User: What stands out on this target is a pair of neighboring aspartates on one strand, a concentrated patch of negative charge. What is the protein, and what binder do we start from?

Model: It is a PRC-barrel domain containing protein from Bradyrhizobium erythrophlei, and the binder is an antibody Fv. Every structure and outcome here is predicted by computation; none has been measured in an assay.
Target sequence: MSASSNGDKRGMNILRELHAAEQDLVGRTVVLTDGTAGTIDDVFLDDEHGLRISIRGHEGRWPISTVKHIES
Starting binder, HC and LC: VH: QVQLVESGGGVVQPGRSLRLSCAASGFFFGYYRMHWVRQAPGKGLEWVAIIRAFSSHKYYADSVKGRFTISRDNSKNTLHLQMNSLRAEDTAIYYCARPLYYGGILSSGLDLAVWGQGTTVTVSS VL: QSVLTQPPSVSEAPRQRVTISCSGSSSIFGNDGANWYQQFPGKAPKLLIYYNNKRPSGVSDRFSGSKSGTSASLAISGLQSEDEAYYYCAARDSIRSTHVFGGGTKLTVL

Predicted structure:
């Protein structure tokens, strides 16, 4: 991680997009397709599925595709 | 070479303020979540605060909430802890720490792999 | 008082195996799992294990971690005198978006 952290323009673009997603999503209320609801706590990049979220007080990380409803 | 160096500790009376600094080098500082962790004499580790990338979010332990403010200056690669209304129980070695990875890659950032040597704060009358 | 509970001390003979426990709750371990730190007197902590069972580069495979339910465990095999140190577990408090360390365990190699 450390030695490879800034030598790749594609890598820096991914980090900027992850940071932008974090700023946009954390603090917003969501309802998932399985009925789980709450405040988005964090965002993650999953090597198989892309963007995932965590929800305050809930165990797990959910693919963004499982979000049914999101409030501003 | 990745390095963190804390400074700004000292001896102060209760109710006073101190500002700690942590100089970072050898990595892209702005994208890393940064932490303060303290350890009172003869006691265990106590997590104090986190600041996320580009100061997007800040979170504090209940013991310091409302009194301490974490901040960062990404242009100078420095992390800060403003400590107001200091109490005797704030006496500790204060470490800054960095996770293995950028925030959101593998964890929310409690995999603290890089630590400074610490700076000592003593609050006594 | 920490929400992560560790025994205050453990001891074991050289070349043996020791296990250090860390008890928490699902809201504590669920997002990032358990992390483990080694600390010698006067030194900064060193990360041994993250996300339950992963070792950073440079950490001996004598150290291993596991998690089952709301309990995590650090195992040290082939005990050596240089393993005598304090060991801390750590985890995320997902309700508060904060982090927490266990109270620490002193390992004595007999």
């Amino acid at each position: 991680m450390s030695a490879s952290s800034n030598g790749d323009k594609r890598g820096m673009n991914i980090l900027r997009e992850l940071h932008a997603a974090e700023q946009d999503l954390v603090g917003r209320t969501v309802v998932l397709t399985d009925g789980t609801a709450g405040t988005i706590d964090d965002v993650f990049l999953d090597d198989e599925h892309g963007l995932r979220i965590s929800i305050r007080g809930h165990e797990g990380r959910w693919p963004i595709s499982t979000v049914k409803h999101i409030e501003s | 070479q990745v390095q963190l160096v804390e400074s700004g500790g000292g001896v102060v009376q209760p109710g006073r303020s101190l500002r700690l600094s942590c100089a970072a080098s050898g990595f892209f500082f702005g994208y890393y979540r940064m932490h303060w962790v303290r350890q009172a004499p003869g006691k265990g580790l106590e997590w104090v605060a986190i600041i996320r990338a580009f100061s997007s979010h800040k979170y504090y332990a209940d013991s310091v909430k409302g009194r301490f403010t974490i901040s960062r200056d990404n242009s100078k690669n420095t992390l800060h802890l403003q400590m107001n209304s200091l109490r005797a129980e704030d006496t500790a070695i204060y470490y800054c720490a960095r996770p293995l990875y950028y925030g959101g890659i593998l964890s929310s950032g409690l995999d603290l792999a890089v630590w400074g040597q610490g700076t000592t704060v003593t609050v006594s009358s | 008082q920490s929400v992560l509970t560790q025994p205050p001390s453990v001891s074991e003979a050289p070349r043996q195996r020791v296990t250090i426990s860390c008890s928490g709750s699902s809201s504590i371990f669920g997002n990032d799992g358990a992390n483990w730190y080694q600390q010698f007197p006067g030194k900064a902590p060193k990360l041994l294990i993250y996300y339950n069972n992963k070792r950073p580069s440079g950490v001996s495979d004598r150290f291993s971690g596991s998690k089952s339910g709301t309990s995590a465990s650090l195992a040290i095999s082939g005990l050596q005198s240089e393993d005598e140190a304090y060991y801390y577990c750590a985890a995320r408090d997902s309700i508060r978006s904060t982090h927490v360390f266990g109270g620490g365990t002193k390992l004595t190699v007999l």
Numbering is sequential along each chain. The aspartates are target D41 and D42. In the starting model, HC R33 and R52 form salt bridges with D42, and LC R92 forms one with D41. This design is the first current lead.

User: Trial 1 is HC F54L (CDR-H2) + Y102L (CDR-H3). I only have budget for variants that improve binding. Does it qualify?

Model: It doesn't; predicted binding goes down, so the current lead stays. HC Y102 packs against target M1 and L15, while F54 has no steady contact. The model can't place either leucine reliably. Leucine lacks tyrosine's aromatic ring, which may cost packing at 102, but the two edits can't be separated.

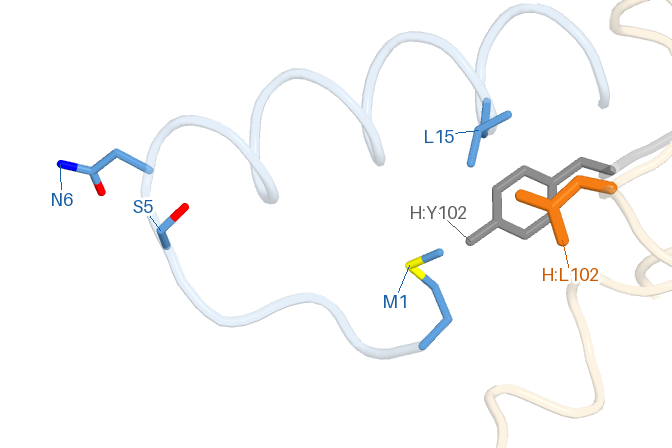
HC Y102L near target M1, S5, N6 and L15, with the old side chain gray, the new one orange and the target blue. Each close-up shows one of several predicted models, with close polar atoms joined by dashes; a bond that most other predictions lack is treated as absent in the text.

User: Trial 2 is HC S56M + Y59I (both CDR-H2) + L106F (CDR-H3), with LC I95T (CDR-L3). Describe the change in predicted affinity.

Model: Predicted affinity falls sharply, and the current lead stands. HC S56 hydrogen-bonds to target E22 and packs on Q23. HC Y59 lightly touches V26, D41 and R56, the backbone of L106 bonds to R61, and LC I95 grazes R56 and G57. The replacements have no dependable positions. Methionine lacks serine's hydroxyl, so the E22 bond is probably lost, though that may not explain so large a drop.

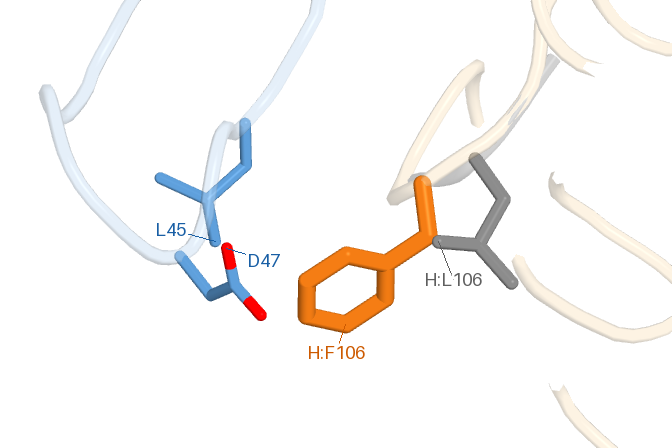
HC L106F near target L45 and D47.

User: Trial 3 is HC G104R (CDR-H3) + LC Y51A (CDR-L2). Does it strengthen or weaken the complex?

Model: The prediction is that it weakens it; the current lead is unchanged. HC G104 makes a backbone-to-backbone hydrogen bond with target L45, and LC Y51 brushes R61. The variant's own contacts are unresolved. Glycine has no side chain, so arginine's bulk may not be tolerated there.

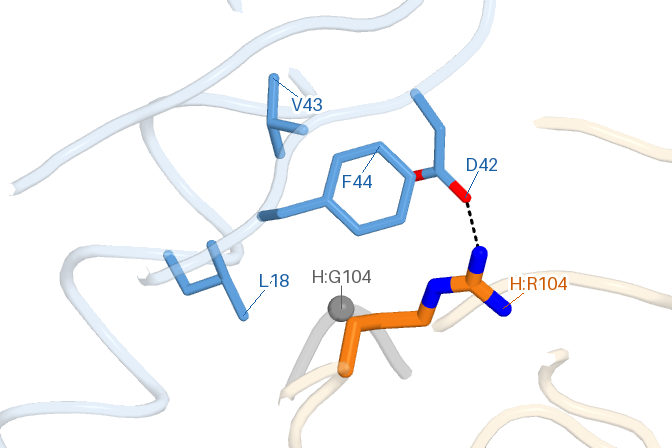
HC G104R near target L18, D42, V43 and F44.

User: Trial 4 is HC Y31Q (CDR-H1) + LC S97D (CDR-L3). Does this one qualify for the budget?

Model: It doesn't; binding is predicted to go down, and the current lead holds. HC Y31 packs on target M12, L15 and R16, and LC S97 hydrogen-bonds to D41 and R56. What the new side chains do is unclear from the model. S97D adds negative charge near D41, which may be repulsive.

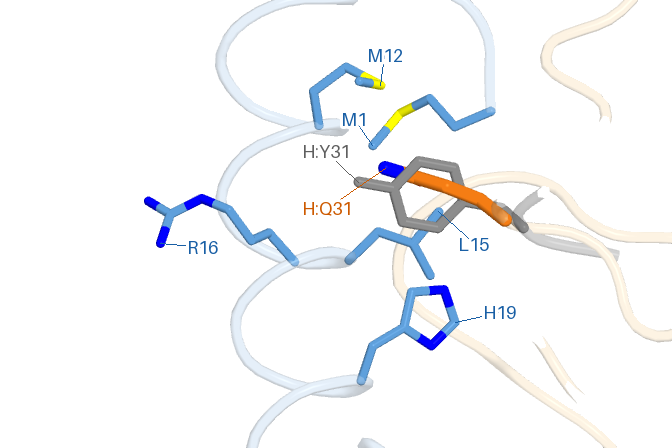
HC Y31Q near target M1, M12, L15, R16 and H19.

User: Trial 5 is HC Y59S + G104K, with LC S26Y + N31T (both CDR-L1). How does predicted affinity change?

Model: It falls sharply, leaving the current lead in place. HC Y59 has only light contacts, G104 holds its backbone bond to target L45, LC S26 skims E59, and the backbone of LC N31 bonds to R61. No trustworthy contacts are available for the variant. As with arginine, lysine's bulk may be unwelcome at 104, but four edits share this result.

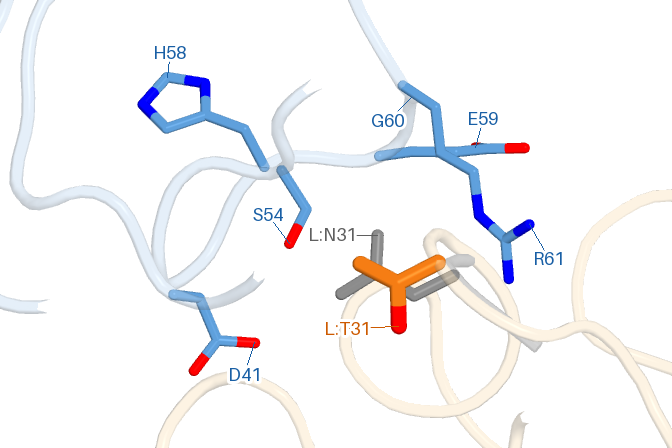
LC N31T near target D41, S54, H58, E59, G60 and R61.

User: Trial 6 is HC Y102H + LC D32T (CDR-L1). Stronger or weaker?

Model: Weaker, by prediction, so the current lead remains. HC Y102 packs on target M1 and L15, and LC D32 forms a salt bridge with R61. Neither new side chain is placed with confidence. Threonine is uncharged and cannot keep that salt bridge, a likely part of the loss.

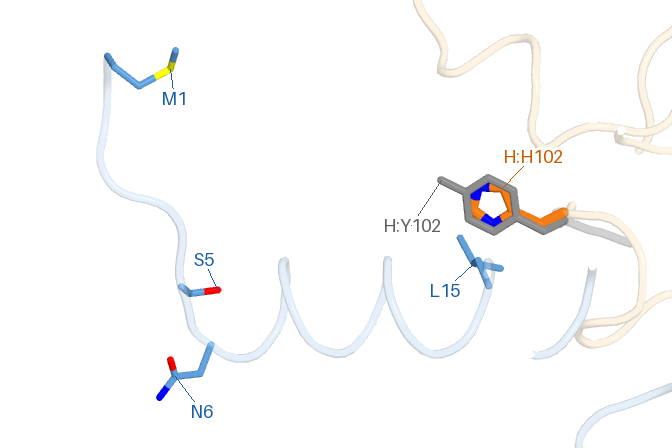
HC Y102H near target M1, S5, N6 and L15.

User: Trial 7 is HC S108N (CDR-H3) + LC G30L (CDR-L1). Does it qualify?

Model: It qualifies; predicted binding goes up by a large margin, and this variant becomes the current lead. HC S108 only grazed target D42 and F44. N108 packs on both and hydrogen-bonds to D42 and to the backbone of V43. LC G30 lightly touched E59 and G60; L30 packs on G57, H58 and E59. HC R33 also gains a salt bridge with E22, while S56 and H57 lose their hydrogen bonds to it. Asparagine's larger polar side chain and leucine's nonpolar surface probably both help, but their shares are unknown.

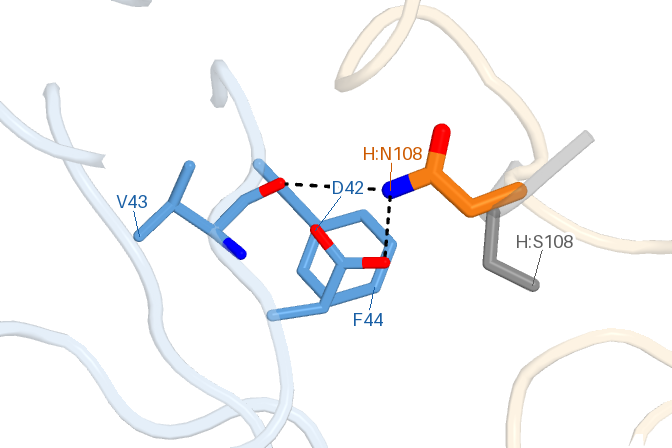
HC S108N near target D42, V43 and F44.

User: Trial 8 edits that new lead with LC N31Y + R92N. Describe the change in predicted affinity.

Model: Predicted affinity falls sharply; the trial 7 design stays the current lead. In it, LC N31 hydrogen-bonds to the backbone of target H58 and G60, and R92 forms salt bridges with D41 and D42. The variant's contacts can't be read. Asparagine is neutral, so losing those salt bridges probably hurts.

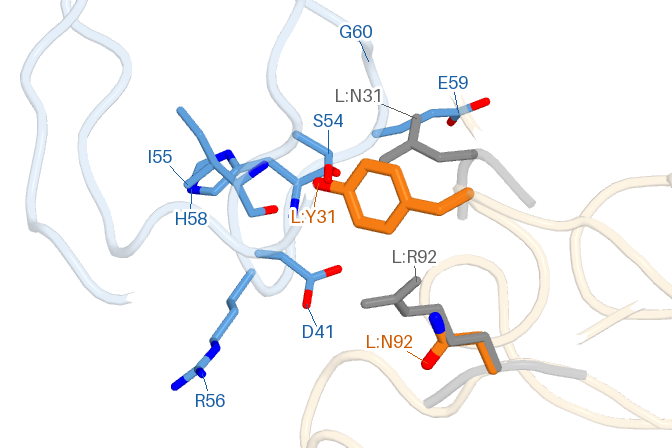
LC N31Y and R92N, laid onto the earlier design's pose, near target D41, S54, I55, R56, H58, E59 and G60.

User: Trial 9 is HC Y31K + F54L + N108L, with LC S94A (CDR-L3). Does it strengthen or weaken the complex?

Model: It is predicted to weaken it greatly, and the current lead stays. HC Y31 packs on target M12 and L15, F54 on H19, and N108 bonds to D42 and the V43 backbone. LC S94 makes only light contacts. The model settles on no clear arrangement for the replacements. Leucine's side chain can't hydrogen-bond, so N108's bonds are presumably lost.

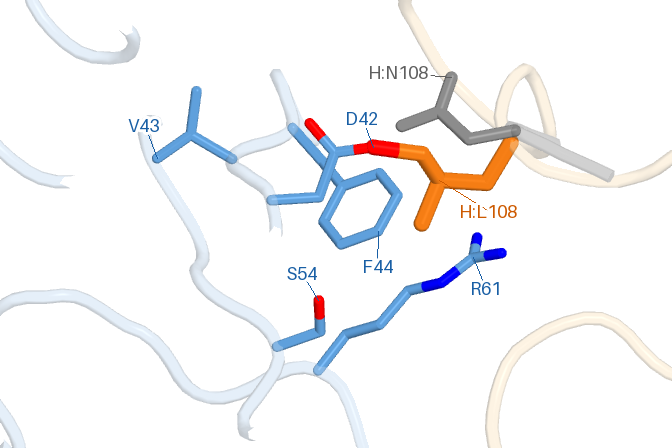
HC N108L near target D42, V43, F44, S54 and R61.

User: Trial 10 is HC Y31F + R33G, both in CDR-H1. Worth the budget?

Model: No; predicted binding goes down by a wide margin, and the current lead is kept. HC Y31 packs on target M12 and L15, and R33 forms salt bridges with E22 and D42. The new contacts are uncertain, but glycine has no charge to offer those acids, a likely cause of at least part of the fall.

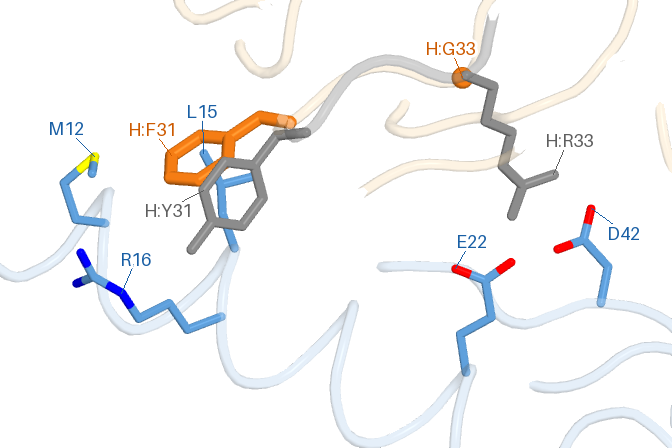
HC Y31F and R33G near target M12, L15, R16, E22 and D42.

User: Trial 11 is HC Y31W + A53T + Y102W + L106Y. What happens to predicted affinity?

Model: It falls sharply, so the current lead doesn't change. This variant's contacts are visible. W31 still packs on target M12 and L15, T53 grazes H19 and E22, and W102 packs on I14 and L15. Y106 loses the backbone bond to R61, G104 loses its bond to L45, and N108 loses its bond to the V43 backbone. The added aromatic bulk may disturb CDR-H3, though no single edit can be blamed.

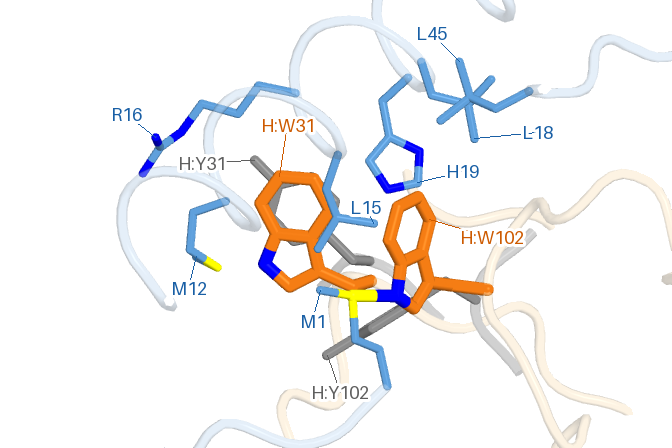
HC Y31W and Y102W near target M1, M12, L15, R16, L18, H19 and L45.

User: Trial 12 is HC Y31R + R52L + L106E, with LC S94T. Stronger or weaker?

Model: Much weaker, by prediction; the current lead stands. HC R31 packs on target L15 but no longer on M12. L52 packs on E22, V26 and D42 without R52's salt bridges to E22 and D42. E106 merely skims R61, while LC T94 gains a backbone bond with G57. The whole binder also shifts, and R33 loses its E22 salt bridge. Replacing a charged arginine with neutral leucine probably contributes.

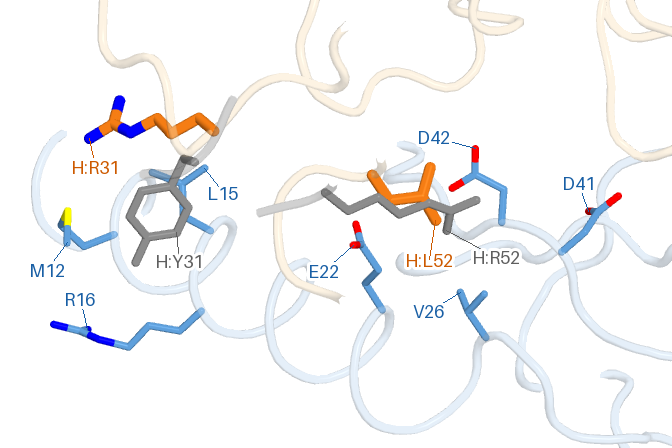
HC R52L and Y31R near target M12, L15, R16, E22, V26, D41 and D42.

User: Trial 13 is HC R33K + N108T. Does it qualify?

Model: It doesn't; binding is predicted to go down by a lot, and the current lead remains. HC K33 keeps the salt bridge with target D42 but loses the one with E22. T108 gives up N108's contacts with D42, V43 and F44, touching only R61. I105 replaces G104 in the backbone bonding to L45. Threonine's shorter side chain may not reach D42.

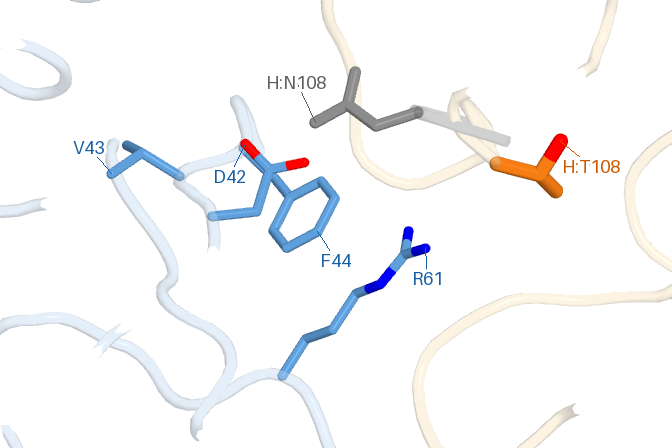
HC N108T near target D42, V43, F44 and R61.

User: Trial 14 is HC Y31L + S107Q (CDR-H3), with LC R92Y + S94D. Describe the change in predicted affinity.

Model: Predicted affinity falls sharply, and the current lead is untouched. HC Y31 packs on target M12 and L15, S107 brushes R61, LC R92 pairs with D41 and D42, and S94 sits lightly against D41, R56 and G57. The replacements are not reliably modelled. Tyrosine can't supply R92's positive charge, a probable factor among four edits.

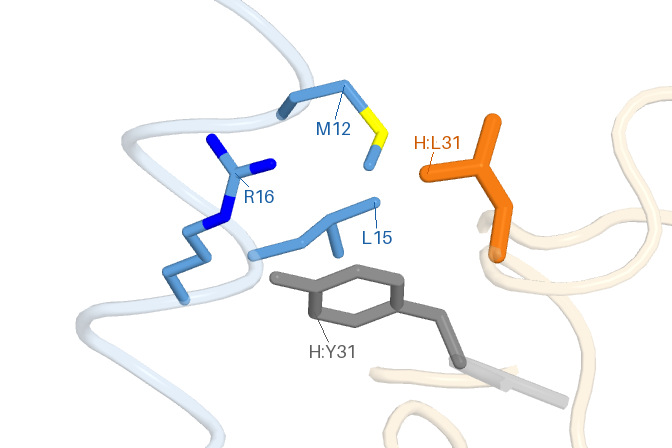
HC Y31L near target M12, L15 and R16.

User: Trial 15 is LC L30I + S94G. Does it strengthen or weaken the complex?

Model: It weakens it, according to the prediction, so the current lead holds. LC I30 only grazes target E59, where L30 packed on G57, H58 and E59. G94 gains a backbone bond with G57, but HC N108 loses its bond to the V43 backbone. Isoleucine is also nonpolar, so polarity doesn't explain the loss; its different shape might.

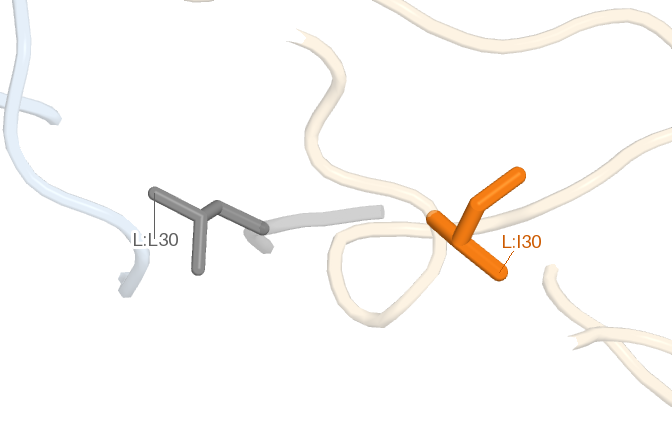
LC L30I, with the old binder laid onto the new pose and no target residue close enough to be drawn.

User: Trial 16 is HC R52Q + L106G, with LC L30K + S97A. Does it earn its budget?

Model: It doesn't; predicted binding goes down by a large amount, and the current lead stays. HC R52 has salt bridges with target E22 and D42 and a hydrogen bond to the D41 backbone. L106 bonds to R61 through its backbone, LC L30 packs on G57, H58 and E59, and S97 bonds to D41 and R56. How the variant sits is unresolved. Glutamine is polar but uncharged, so R52's salt bridges are likely lost.

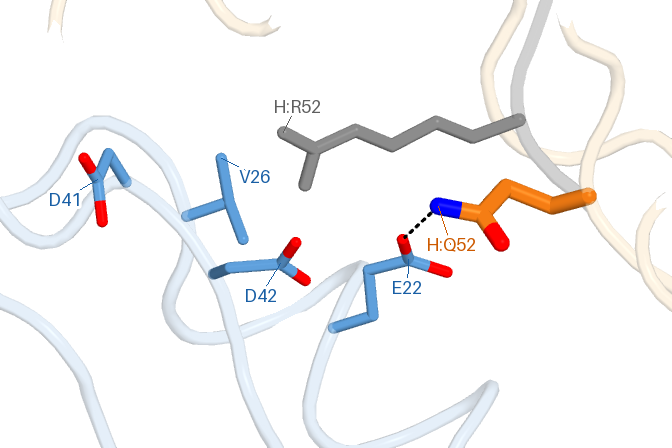
HC R52Q near target E22, V26, D41 and D42.

User: Trial 17 is HC A53V + F54Y + G103S + L106Q. How does predicted affinity change?

Model: Predicted affinity rises, and this variant becomes the current lead. HC V53 packs on target H19, which A53 only grazed, and Y54 keeps F54's packing there. S103 adds packing and a backbone hydrogen bond to H19, while Q106 retains the backbone bond to R61. Y31 gains a hydrogen bond to R16, and R52 a salt bridge with D41. Valine's larger nonpolar side chain may help against H19, but the four edits share the credit.

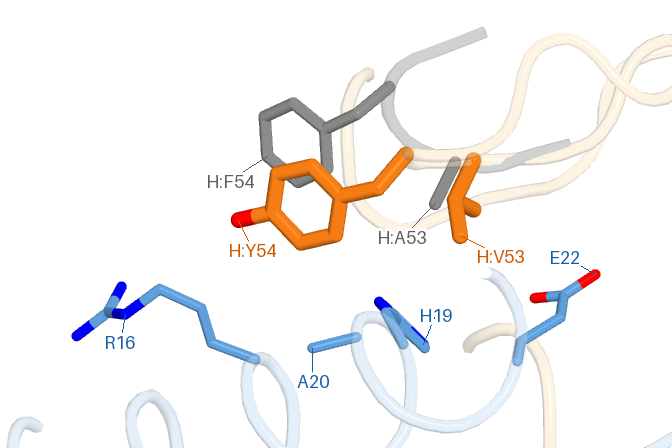
HC F54Y and A53V near target R16, H19, A20 and E22.

User: That was the last trial. Which design is best overall?

Model: The trial 17 design, predicted to bind far better than the start, with moderate confidence in its modelled interface.
Final binder, HC and LC: VH: QVQLVESGGGVVQPGRSLRLSCAASGFFFGYYRMHWVRQAPGKGLEWVAIIRVYSSHKYYADSVKGRFTISRDNSKNTLHLQMNSLRAEDTAIYYCARPLYYSGIQSNGLDLAVWGQGTTVTVSS VL: QSVLTQPPSVSEAPRQRVTISCSGSSSIFLNDGANWYQQFPGKAPKLLIYYNNKRPSGVSDRFSGSKSGTSASLAISGLQSEDEAYYYCAARDSIRSTHVFGGGTKLTVL

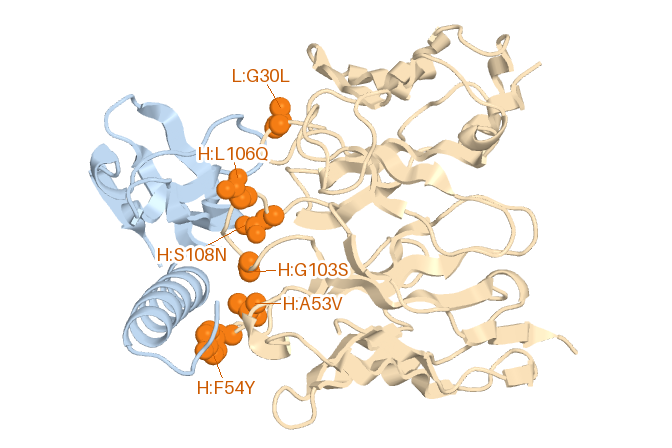
The whole final complex, with the target pale blue, the binder pale orange and side chains that differ from the start as orange spheres.

User: So what does this target want from a binder?

Model: The predictions favor arginine at HC 33, HC 52 and LC 92, facing target D41, D42 and E22; every neutral replacement came in a losing set, as did lysine at HC 33. They favor asparagine at HC 108, where leucine and threonine did not hold up, and tyrosine at HC 31, where none of six substitutes came through.

Around H19, valine at HC 53 and tyrosine at HC 54 look favorable, with serine at HC 103. Keep HC 104 as glycine, avoiding long charged side chains. HC 106 bonds to R61 through its backbone, yet only glutamine there arrived in an improved set. On the LC, leucine at 30 suits G57, H58 and E59, N31 suits the neighboring backbone, and D32 suits R61. Avoid acid at LC 97, near D41.

Every trial combined edits, so these are leanings about positions, not isolated effects.